Interface edits in an antibody Fv designed against a Streptomyces primase/polymerase domain

A site that mixes exposed aliphatic side chains with charges of both signs sets a binder two tasks: to cover the nonpolar surface, and to compensate nearby polar groups for the water they lose. The N-terminal domain of a bifunctional DNA primase/polymerase from Streptomyces presented such a site to an antibody Fv. All structures and outcomes described here were computed, by assessing the interfaces of predicted complexes, and none was measured.

Target sequence: MTGAMRSARWLASACDDPAGCLREWRVGPRGVVLLPAGRMRDALAVPEILGRGLLAAIARSRRSGSGPVLGDSRCQELVLLMTPGTPPPTGLDRAARYLTSGAWPAVPDPDRQATGPAWLVAPDGCGTLCSPTDVSPLLPQHPSAK

Starting design: VH: QVQLQESGPGLVKPSETLSLTCTVSGFSIDYQLWHWVRQAPGKGLEWLGVIFGDETTSYNTPFTSRLTISVDTSKNQFSLKLSSVTAADTAVYYCARMPFTYFDHWGQGTLVTVSS VL: EIVLTQSPDFQSVTPKEKVTITCRASQSVRDLLHWYQQKPDQSPKLLIKHADDLESGIPSRFSGSGSGTDFTLTINSLEAEDAATYYCQQLNSLPLTFGQGTKLEIK

Computed backbone of the complex, before any changes:
């Protein structure tokens, strides 16, 4: 089993019908599937320049790299796939969006280029995710969040 | 208190390289995003470029061939070099900190005049 | 590149008047539009972030509004110390751009 096949199956595990998700990636014209946040993964969407700064800071403060990261040049955002089950970051600048239950990010096939989102850091197929405890201290805090 | 201070020669000859340093105090340069912005006399603000924590850069389109932004983490400084300058490069040069997508701290600015 | 166009370029104003400055983006910048004040011989100073979020320490007579392409900075009851040049700035996408500036003078 190739690394890309393992990554695709891991991504599809967030769906109630993983086999259907894999088929949709192969057959669908855009090469993306809407996958639910909140169970297997959360997501953090930030403006691209902030996201690039976060990834650089994570690399300097940790021996391992980040978890999976999507880029979308059409909306100038990065989307980090996050470990679920911890409280979302508080005091987050309002242009950053934390996606959990009820959100359905569009996720491309890890094996091919889609129109729109693309992998900047691909899933490893082993379940590695960006950790809120590693990311939250690096985020700018809104001083008057109340 | 975060403070930024520009330093460097105020007079540069045409065709030579303009070189400035921003010294950051009260905050580690390893974090946040660091920018250079300039303002020609009587004109508006013009963004030059940014350096990221991994030392990669992004430059405004007119400057991509002439501009270098670099960082010296041991001195908590970042620097600007602009090659092949002309009178059009005469301006006040500012360094600035970006915590998100806006600038919250600016240096005092330093006037650089390009003249024979 | 996203062009920001401010209006007016210049306005002579009387104290206690309400002043409105506009910034129009050539394409949507969502709410990633910020306002700065620059007094003569000084560095720019952040007034408003994210279109309508007043920076700490800025007087409440300043307010901002808008999203997408059309944004407004309002000064309610202008004071003499508000004579300055005002700039909008976006970073919805690189390159970072500023508006051309709006200069306010007293009388």
């Amino acid at each position: 089993m190739t690394g890309a096949m393992r990554s695709a199956r891991w991504l599809a595990s967030a769906c109630d019908d993983p086999a259907g998700c894999l088929r949709e990636w192969r057959v669908g014209p855009r090469g993306v599937v809407l996958l639910p946040a909140g169970r297997m993964r959360d997501a953090l969407a930030v403006p691209e320049i902030l996201g690039r700064g976060l990834l650089a800071a994570i690399a300097r403060s940790r021996r391992s790299g980040s978890g999976p990261v999507l880029g979308d040049s059409r909306c100038q955002e990065l989307v980090l796939l996050m470990t679920p089950g911890t409280p979302p970051p508080t005091g987050l600048d309002r242009a950053a969006r934390y996606l959990t239950s009820g959100a359905w990010p569009a996720v491309p096939d890890p094996d091919r280029q889609a129109t729109g989102p693309a992998w900047l850091v691909a899933p490893d197929g082993c379940g590695t995710l960006c950790s809120p405890t590693d990311v939250s201290p690096l985020l700018p805090q809104h001083p008057s969040a109340k | 208190q975060v403070q930024l201070q520009e330093s460097g020669p105020g007079l540069v000859k045409p065709s030579e390289t303009l070189s400035l340093t921003c010294t950051v105090s009260g905050f580690s340069i390893d974090y946040q995003l660091w920018h250079w912005v300039r303002q020609a006399p009587g004109k508006g603000l013009e963004w030059l470029g940014v350096i990221f924590g991994d030392e990669t850069t992004s430059y405004n389109t007119p400057f991509t061939s002439r501009l270098t932004i670099s960082v010296d983490t041991s001195k908590n400084q970042f620097s600007l070099k602009l090659s092949s300058v002309t009178a059009a490069d005469t301006a006040v040069y500012y360094c600035a900190r970006m915590p998100f997508t806006y600038f919250d701290h600016w240096g005092q600015g330093t006037l650089v005049t390009v003249s024979s | 590149e996203i062009v920001l166009t401010q209006s007016p370029d210049f306005q002579s104003v009387t104290p206690k008047e309400k002043v409105t400055i506009t910034c129009r983006a050539s394409q949507s910048v969502r709410d990633l539009l910020h306002w700065y004040q620059q007094k003569p011989d000084q560095s720019p100073k952040l007034l408003i972030k994210h279109a309508d979020d007043l920076e700490s320490g800025i007087p409440s007579r300043f307010s901002g509004s808008g999203s997408g392409t059309d944004f407004t900075l309002t000064i309610n009851s202008l004071e003499a110390e508000d004579a300055a040049t005002y700039y909008c700035q976006q970073l919805n996408s690189l390159p970072l751009t500023f508006g051309q500036g709006t200069k306010l003078e007293i009388k």

The prefixes H: and L: mark the antibody's heavy and light chains, each numbered sequentially, and unprefixed residues belong to the target. Each mutant was made from the best design so far and compared with it.

(1) The model indicated that H:G53P, in CDR-H2, greatly strengthened the interface. The starting design could not be placed reliably on the target, whereas the mutant docked with H:Pro53 against Ala56 on a target helix. Proline restricts a backbone that glycine leaves flexible, so it may have steadied the loop while supplying a small nonpolar surface. The edit was carried forward.

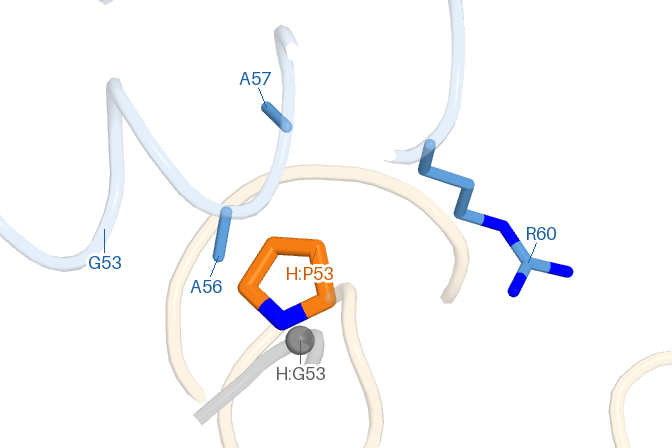
H:G53P with target Gly53, Ala56, Ala57 and Arg60, showing the old side chain in gray, the new one in orange and target residues in blue. Dashes in these pictures mark polar contacts in a single prediction; some don't hold up in repeat predictions, and the text doesn't count them.

(2) For the L:R30H mutant, binding was expected to be weaker than that of the best design so far. In CDR-L1, L:Arg30 had formed a salt bridge with Glu77 and a hydrogen bond to the backbone of Cys75, but histidine kept no consistent contact. Shorter and mostly neutral, it probably lacked both the reach and the charge for these partners. Arginine was retained.

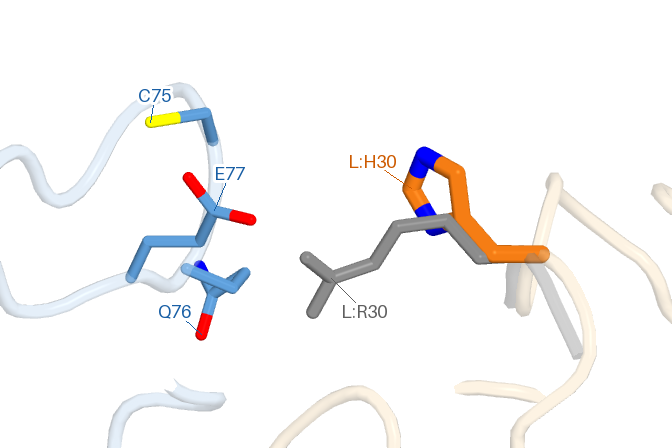
L:R30H with target Cys75, Gln76 and Glu77.

(3) Together, H:D30I and H:L33N were predicted to leave the Fv binding far less tightly. In CDR-H1, H:Asp30 had formed a salt bridge with Arg60 and H:Leu33 had rested on Ile49; the mutant had no dependable placement. One edit removed a charge beside an arginine and the other put a polar amide beside an isoleucine. Either mismatch could have been responsible, and both edits were discarded.

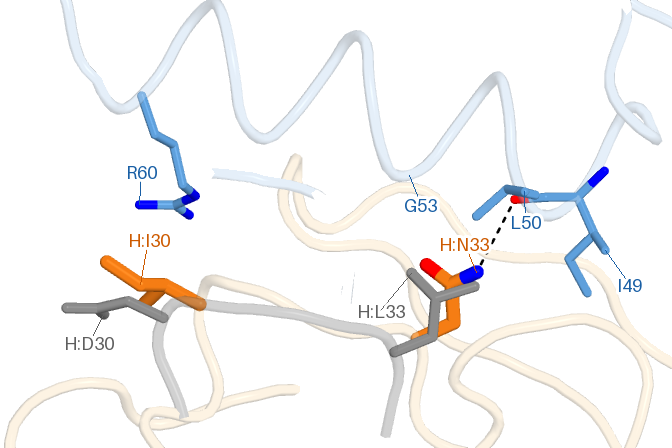
H:D30I and H:L33N with target Ile49, Leu50, Gly53 and Arg60.

(4) In the model, L:R30I severely weakened the interface. The complex became too uncertain for contacts to be assigned. Isoleucine can supply neither the salt bridge to Glu77 nor the side-chain hydrogen bond to Cys75, so this result, like that for histidine, suggested a need for a long, positively charged donor. The edit was dropped.

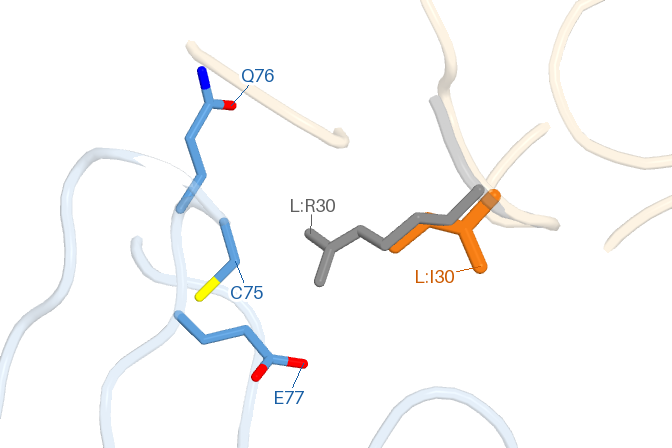
L:R30I with target Cys75, Gln76 and Glu77.

(5) For the mutant combining H:Q32G and H:F52Q, much weaker binding was expected. H:Gln32 had lain against Pro140, and H:Phe52 had covered Ile49, Arg52 and Gly53 on the target helix. No reliable binding mode remained. A helical glycine leaves a flat patch well suited to an aromatic ring, which glutamine may have filled poorly, but the loss of the H:Gln32 side chain could also have contributed. Neither edit was kept.

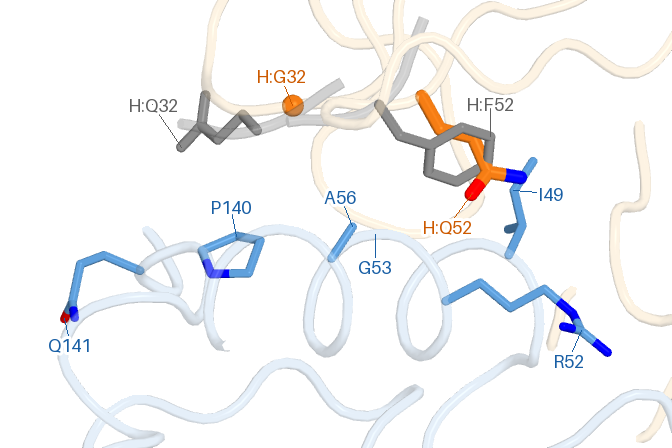
H:Q32G and H:F52Q with target Ile49, Arg52, Gly53 and Pro140.

(6) H:D54Y probably left the Fv binding far less tightly, according to the prediction. H:Asp54 in CDR-H2 had sat against Ala56, and with tyrosine there the Fv could not be docked with confidence. The aspartate had made no salt bridge to the target, so crowding of the helix by the large ring was a plausible cause. Aspartate stayed.

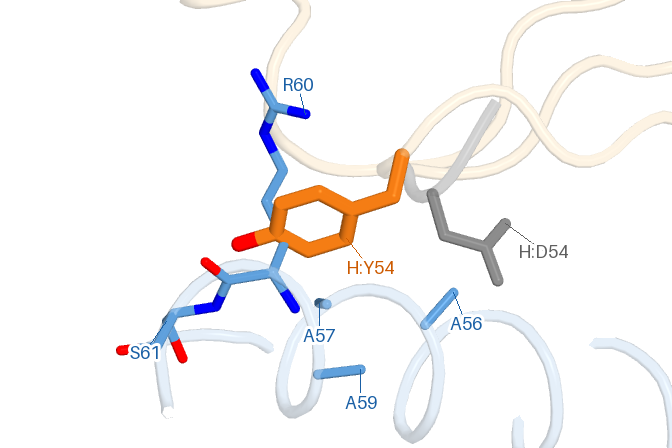
H:D54Y, laid onto the earlier design's pose, with target Ala56, Ala57, Ala59, Arg60 and Ser61.

(7) Modelling indicated that H:F52S with L:R30K greatly weakened the interface. The mutant lacked a trustworthy placement. Serine removed the ring that had covered Ile49, Arg52 and Gly53, while lysine kept the charge facing Glu77 but gave up arginine's forked hydrogen-bonding group. Because the edits came together, the result did not show whether lysine alone would be tolerated. Both were set aside.

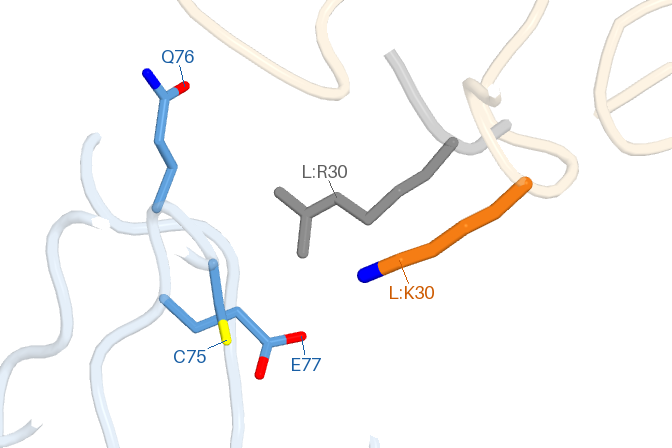
L:R30K with target Cys75, Gln76 and Glu77.

(8) For H:P99S with H:F100G, in CDR-H3, binding was expected to be stronger than that of the best design so far. H:Pro99 had packed against Pro140, and H:Phe100 against Leu92, Asp93 and Pro140. The new serine only grazed Pro140 and the glycine only grazed Asp93, although H:Tyr31 gained contact with Ala57. The thinner local contacts did not explain the improvement, which may have reflected a loop freer to settle. Both edits were carried forward.

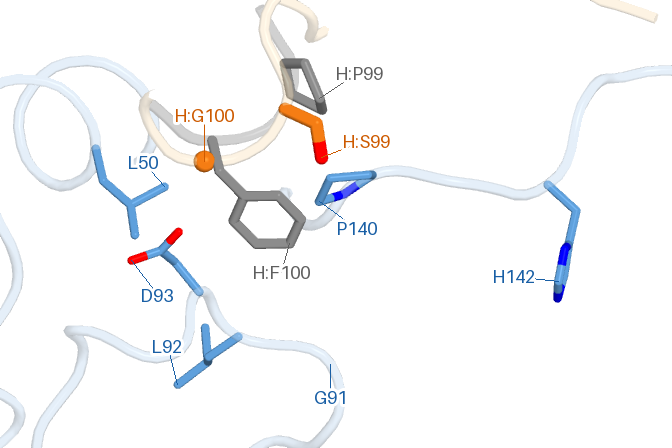
H:P99S and H:F100G with target Leu50, Leu92, Asp93 and Pro140.

(9) H:L33M was predicted to leave the Fv binding about as tightly as before. Methionine preserved leucine's contact with Ile49 and also reached target Gly53, while L:Lys49 came to rest on Pro143. A second hydrophobic side chain of similar size apparently served equally well, and the added contacts brought no clear benefit. Leucine was retained.

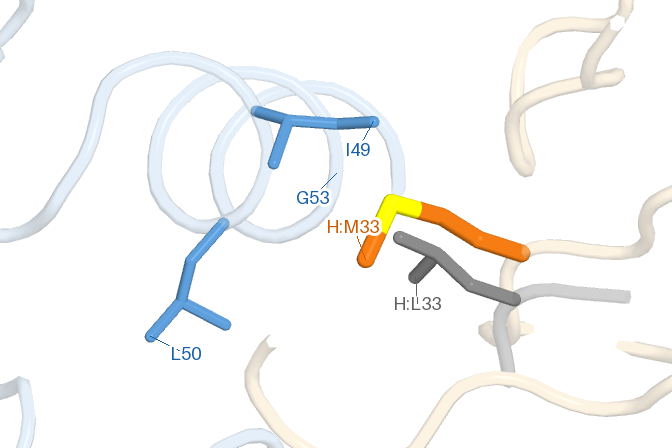
H:L33M with target Ile49, Leu50 and Gly53.

(10) In the model, L:L32F left the strength of the interface essentially intact. Phenylalanine lay against Pro47 and Ala95, as leucine had, suggesting that this nonpolar patch accepted either shape. Elsewhere, H:Thr56 gained a hydrogen bond to Arg52 and H:Thr101 lost contact with Pro47. The edit was not adopted.

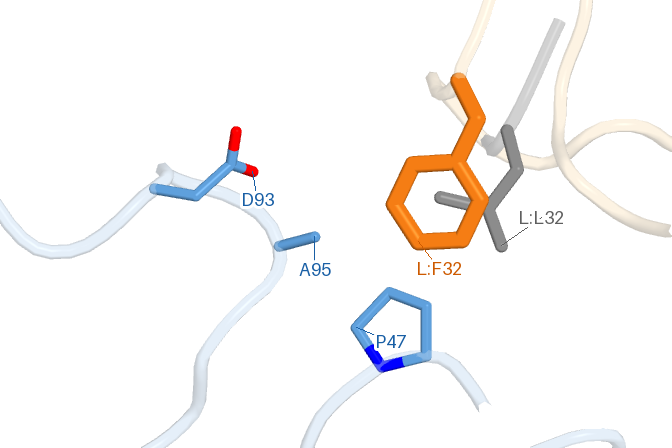
L:L32F with target Pro47, Asp93 and Ala95.

(11) For the reversion H:P53G, weaker binding was expected. Proline had covered Ala56 and Ala57, whereas glycine made a backbone hydrogen bond to Arg60 and the Fv shifted on the target. H:Tyr31 lost Ala57, H:Phe52 lost target Gly53, and L:Arg30 approached the like charge of target Arg97. New hydrogen bonds from H:Thr56 to Arg52 and from the L:Leu94 backbone to Gln76 evidently did not compensate. Proline, which appeared to hold the Fv in register with the helix, was kept.

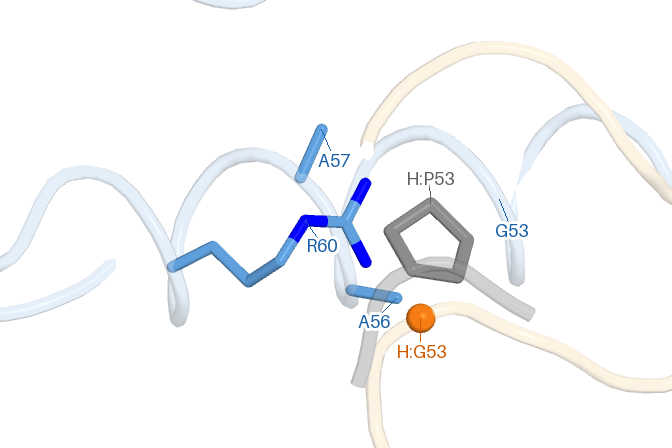
H:P53G with target Gly53, Ala56, Ala57 and Arg60.

(12) L:D31N probably left the modelled Fv binding about as tightly. The salt bridge from L:Asp31 to Arg94 gave way to glancing contacts with Arg94 and Ala95, and L:His50 lost its backbone hydrogen bond to Arg94. The ion pair may have added little net benefit, as is common when charges remain partly solvated. Aspartate stayed.

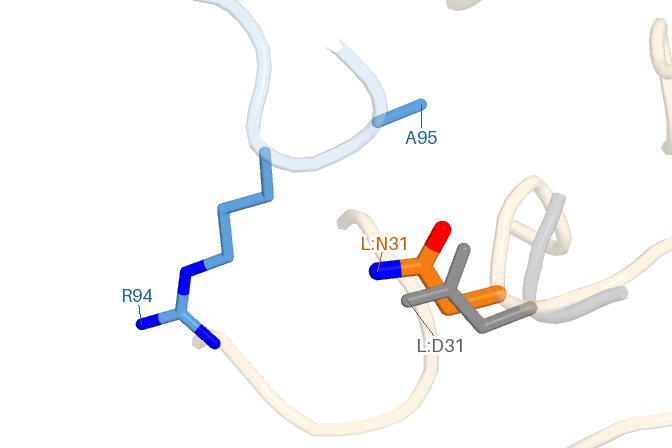
L:D31N with target Arg94 and Ala95.

(13) The model indicated that L:H50Y with L:L91S strengthened the interface. In CDR-L2, tyrosine preserved histidine's hydrogen bond to Asp93 and backbone hydrogen bond to Arg94, and extended its packing from Arg94 to Asp93 and Ala95. In CDR-L3, L:Leu91 had pressed on Ile49; serine only brushed Pro47 and Ile49, but H:Met98 and L:Leu96 now packed against that isoleucine. The broader ring, the repacking or both may have helped, and both edits were carried forward.

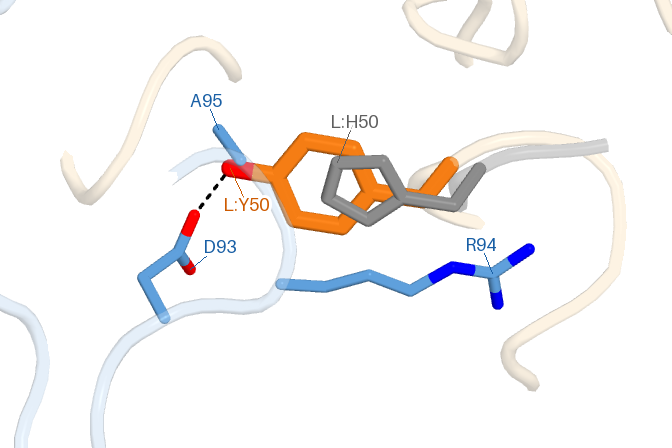
L:H50Y with target Asp93, Arg94 and Ala95.

(14) For L:D31N, repeated in this new background, binding was expected to be on par with that of the best design so far. The salt bridge to Arg94 again dwindled to a marginal contact, and L:Tyr50 lost its backbone hydrogen bond to that residue. H:Thr101 exchanged Pro47 for Leu50. The result supported the inference that this charge was dispensable, but the edit was not adopted.

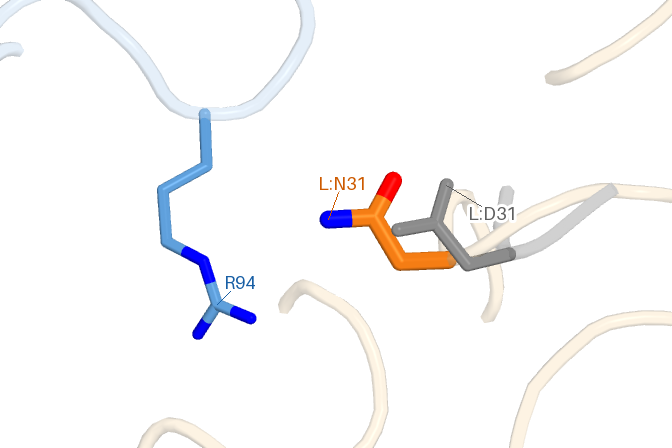
L:D31N with target Arg94.

(15) H:D54E and L:D31I together were predicted to leave the Fv binding roughly as tightly. Glutamate rested on Ala56 as aspartate had, isoleucine replaced the salt bridge to Arg94 with packing, and H:Thr101 lost Pro47. The CDR-H2 position thus seemed to admit a slightly longer acid, though it had not admitted tyrosine, while the aliphatic stem of Arg94 may have offered isoleucine a suitable surface. Neither edit was kept.

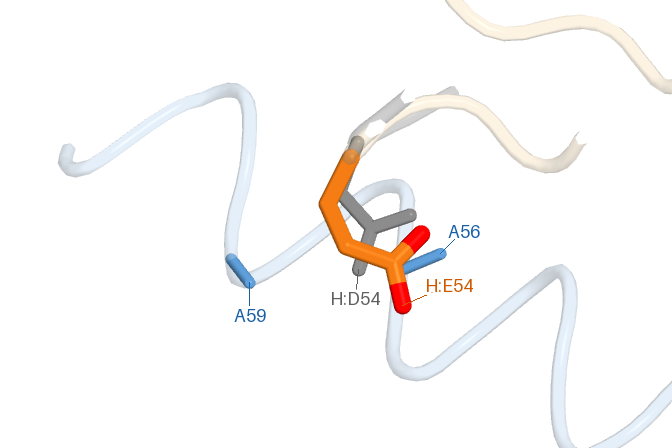
H:D54E with target Ala56 and Ala59.

(16) In the model, H:G100F strengthened the interface. Glycine had scarcely reached Leu50, Asp93 and Pro140, whereas the restored ring packed against these and Leu92, probably filling a largely hydrophobic recess. H:Asp30 gained packing on Arg60, H:Tyr31 reached Leu138 and H:Arg97 formed a hydrogen bond to the Gln141 backbone, although L:Leu94 lost Ile49. This suggested that mutant 8 had owed its gain to serine rather than to removal of the ring, though the light chain had changed in between. The edit was kept.

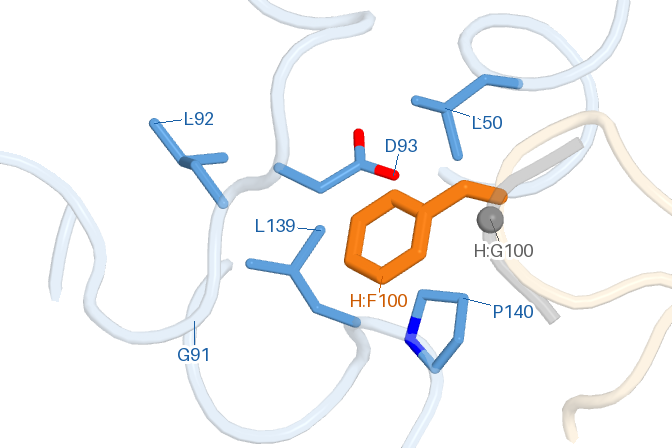
H:G100F with target Leu50, Leu92, Asp93 and Pro140.

Mutant 16 was the best design overall, differing from the start by H:G53P, H:P99S, L:H50Y and L:L91S. Its interface was predicted with confidence and ranked far above that of the starting design.

Final design: VH: QVQLQESGPGLVKPSETLSLTCTVSGFSIDYQLWHWVRQAPGKGLEWLGVIFPDETTSYNTPFTSRLTISVDTSKNQFSLKLSSVTAADTAVYYCARMSFTYFDHWGQGTLVTVSS VL: EIVLTQSPDFQSVTPKEKVTITCRASQSVRDLLHWYQQKPDQSPKLLIKYADDLESGIPSRFSGSGSGTDFTLTINSLEAEDAATYYCQQSNSLPLTFGQGTKLEIK

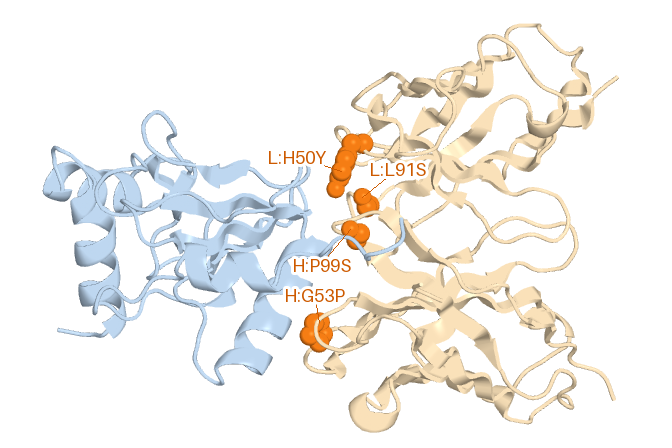
The whole final complex, with the target in pale blue, the binder in pale orange and the side chains that differ from the start as orange spheres.

The predictions favored a hydrophobic center with charged partners at its edge. Single edits gave the clearest support to a rigid H:Pro53 against Ala56 and Ala57, an aromatic H:Phe100 among Leu50, Leu92 and Pro140, and a long, cationic L:Arg30 reaching Cys75 and Glu77. Paired edits suggested, less directly, aromatic rings at H:Phe52 on the helix and L:Tyr50 along Asp93 to Ala95, an acid at H:Asp30 facing Arg60, and small residues at H:Ser99 and L:Ser91.

The modelled interface tolerated methionine for H:Leu33 on Ile49, phenylalanine for L:Leu32, glutamate for H:Asp54 and loss of the charge at L:Asp31. The changes it disfavored were glycine for H:Pro53, histidine or isoleucine for L:Arg30, a bulky ring in place of H:Asp54 and, on the evidence of paired edits, polar replacements for H:Leu33 or H:Phe52 beside the target's Ile49.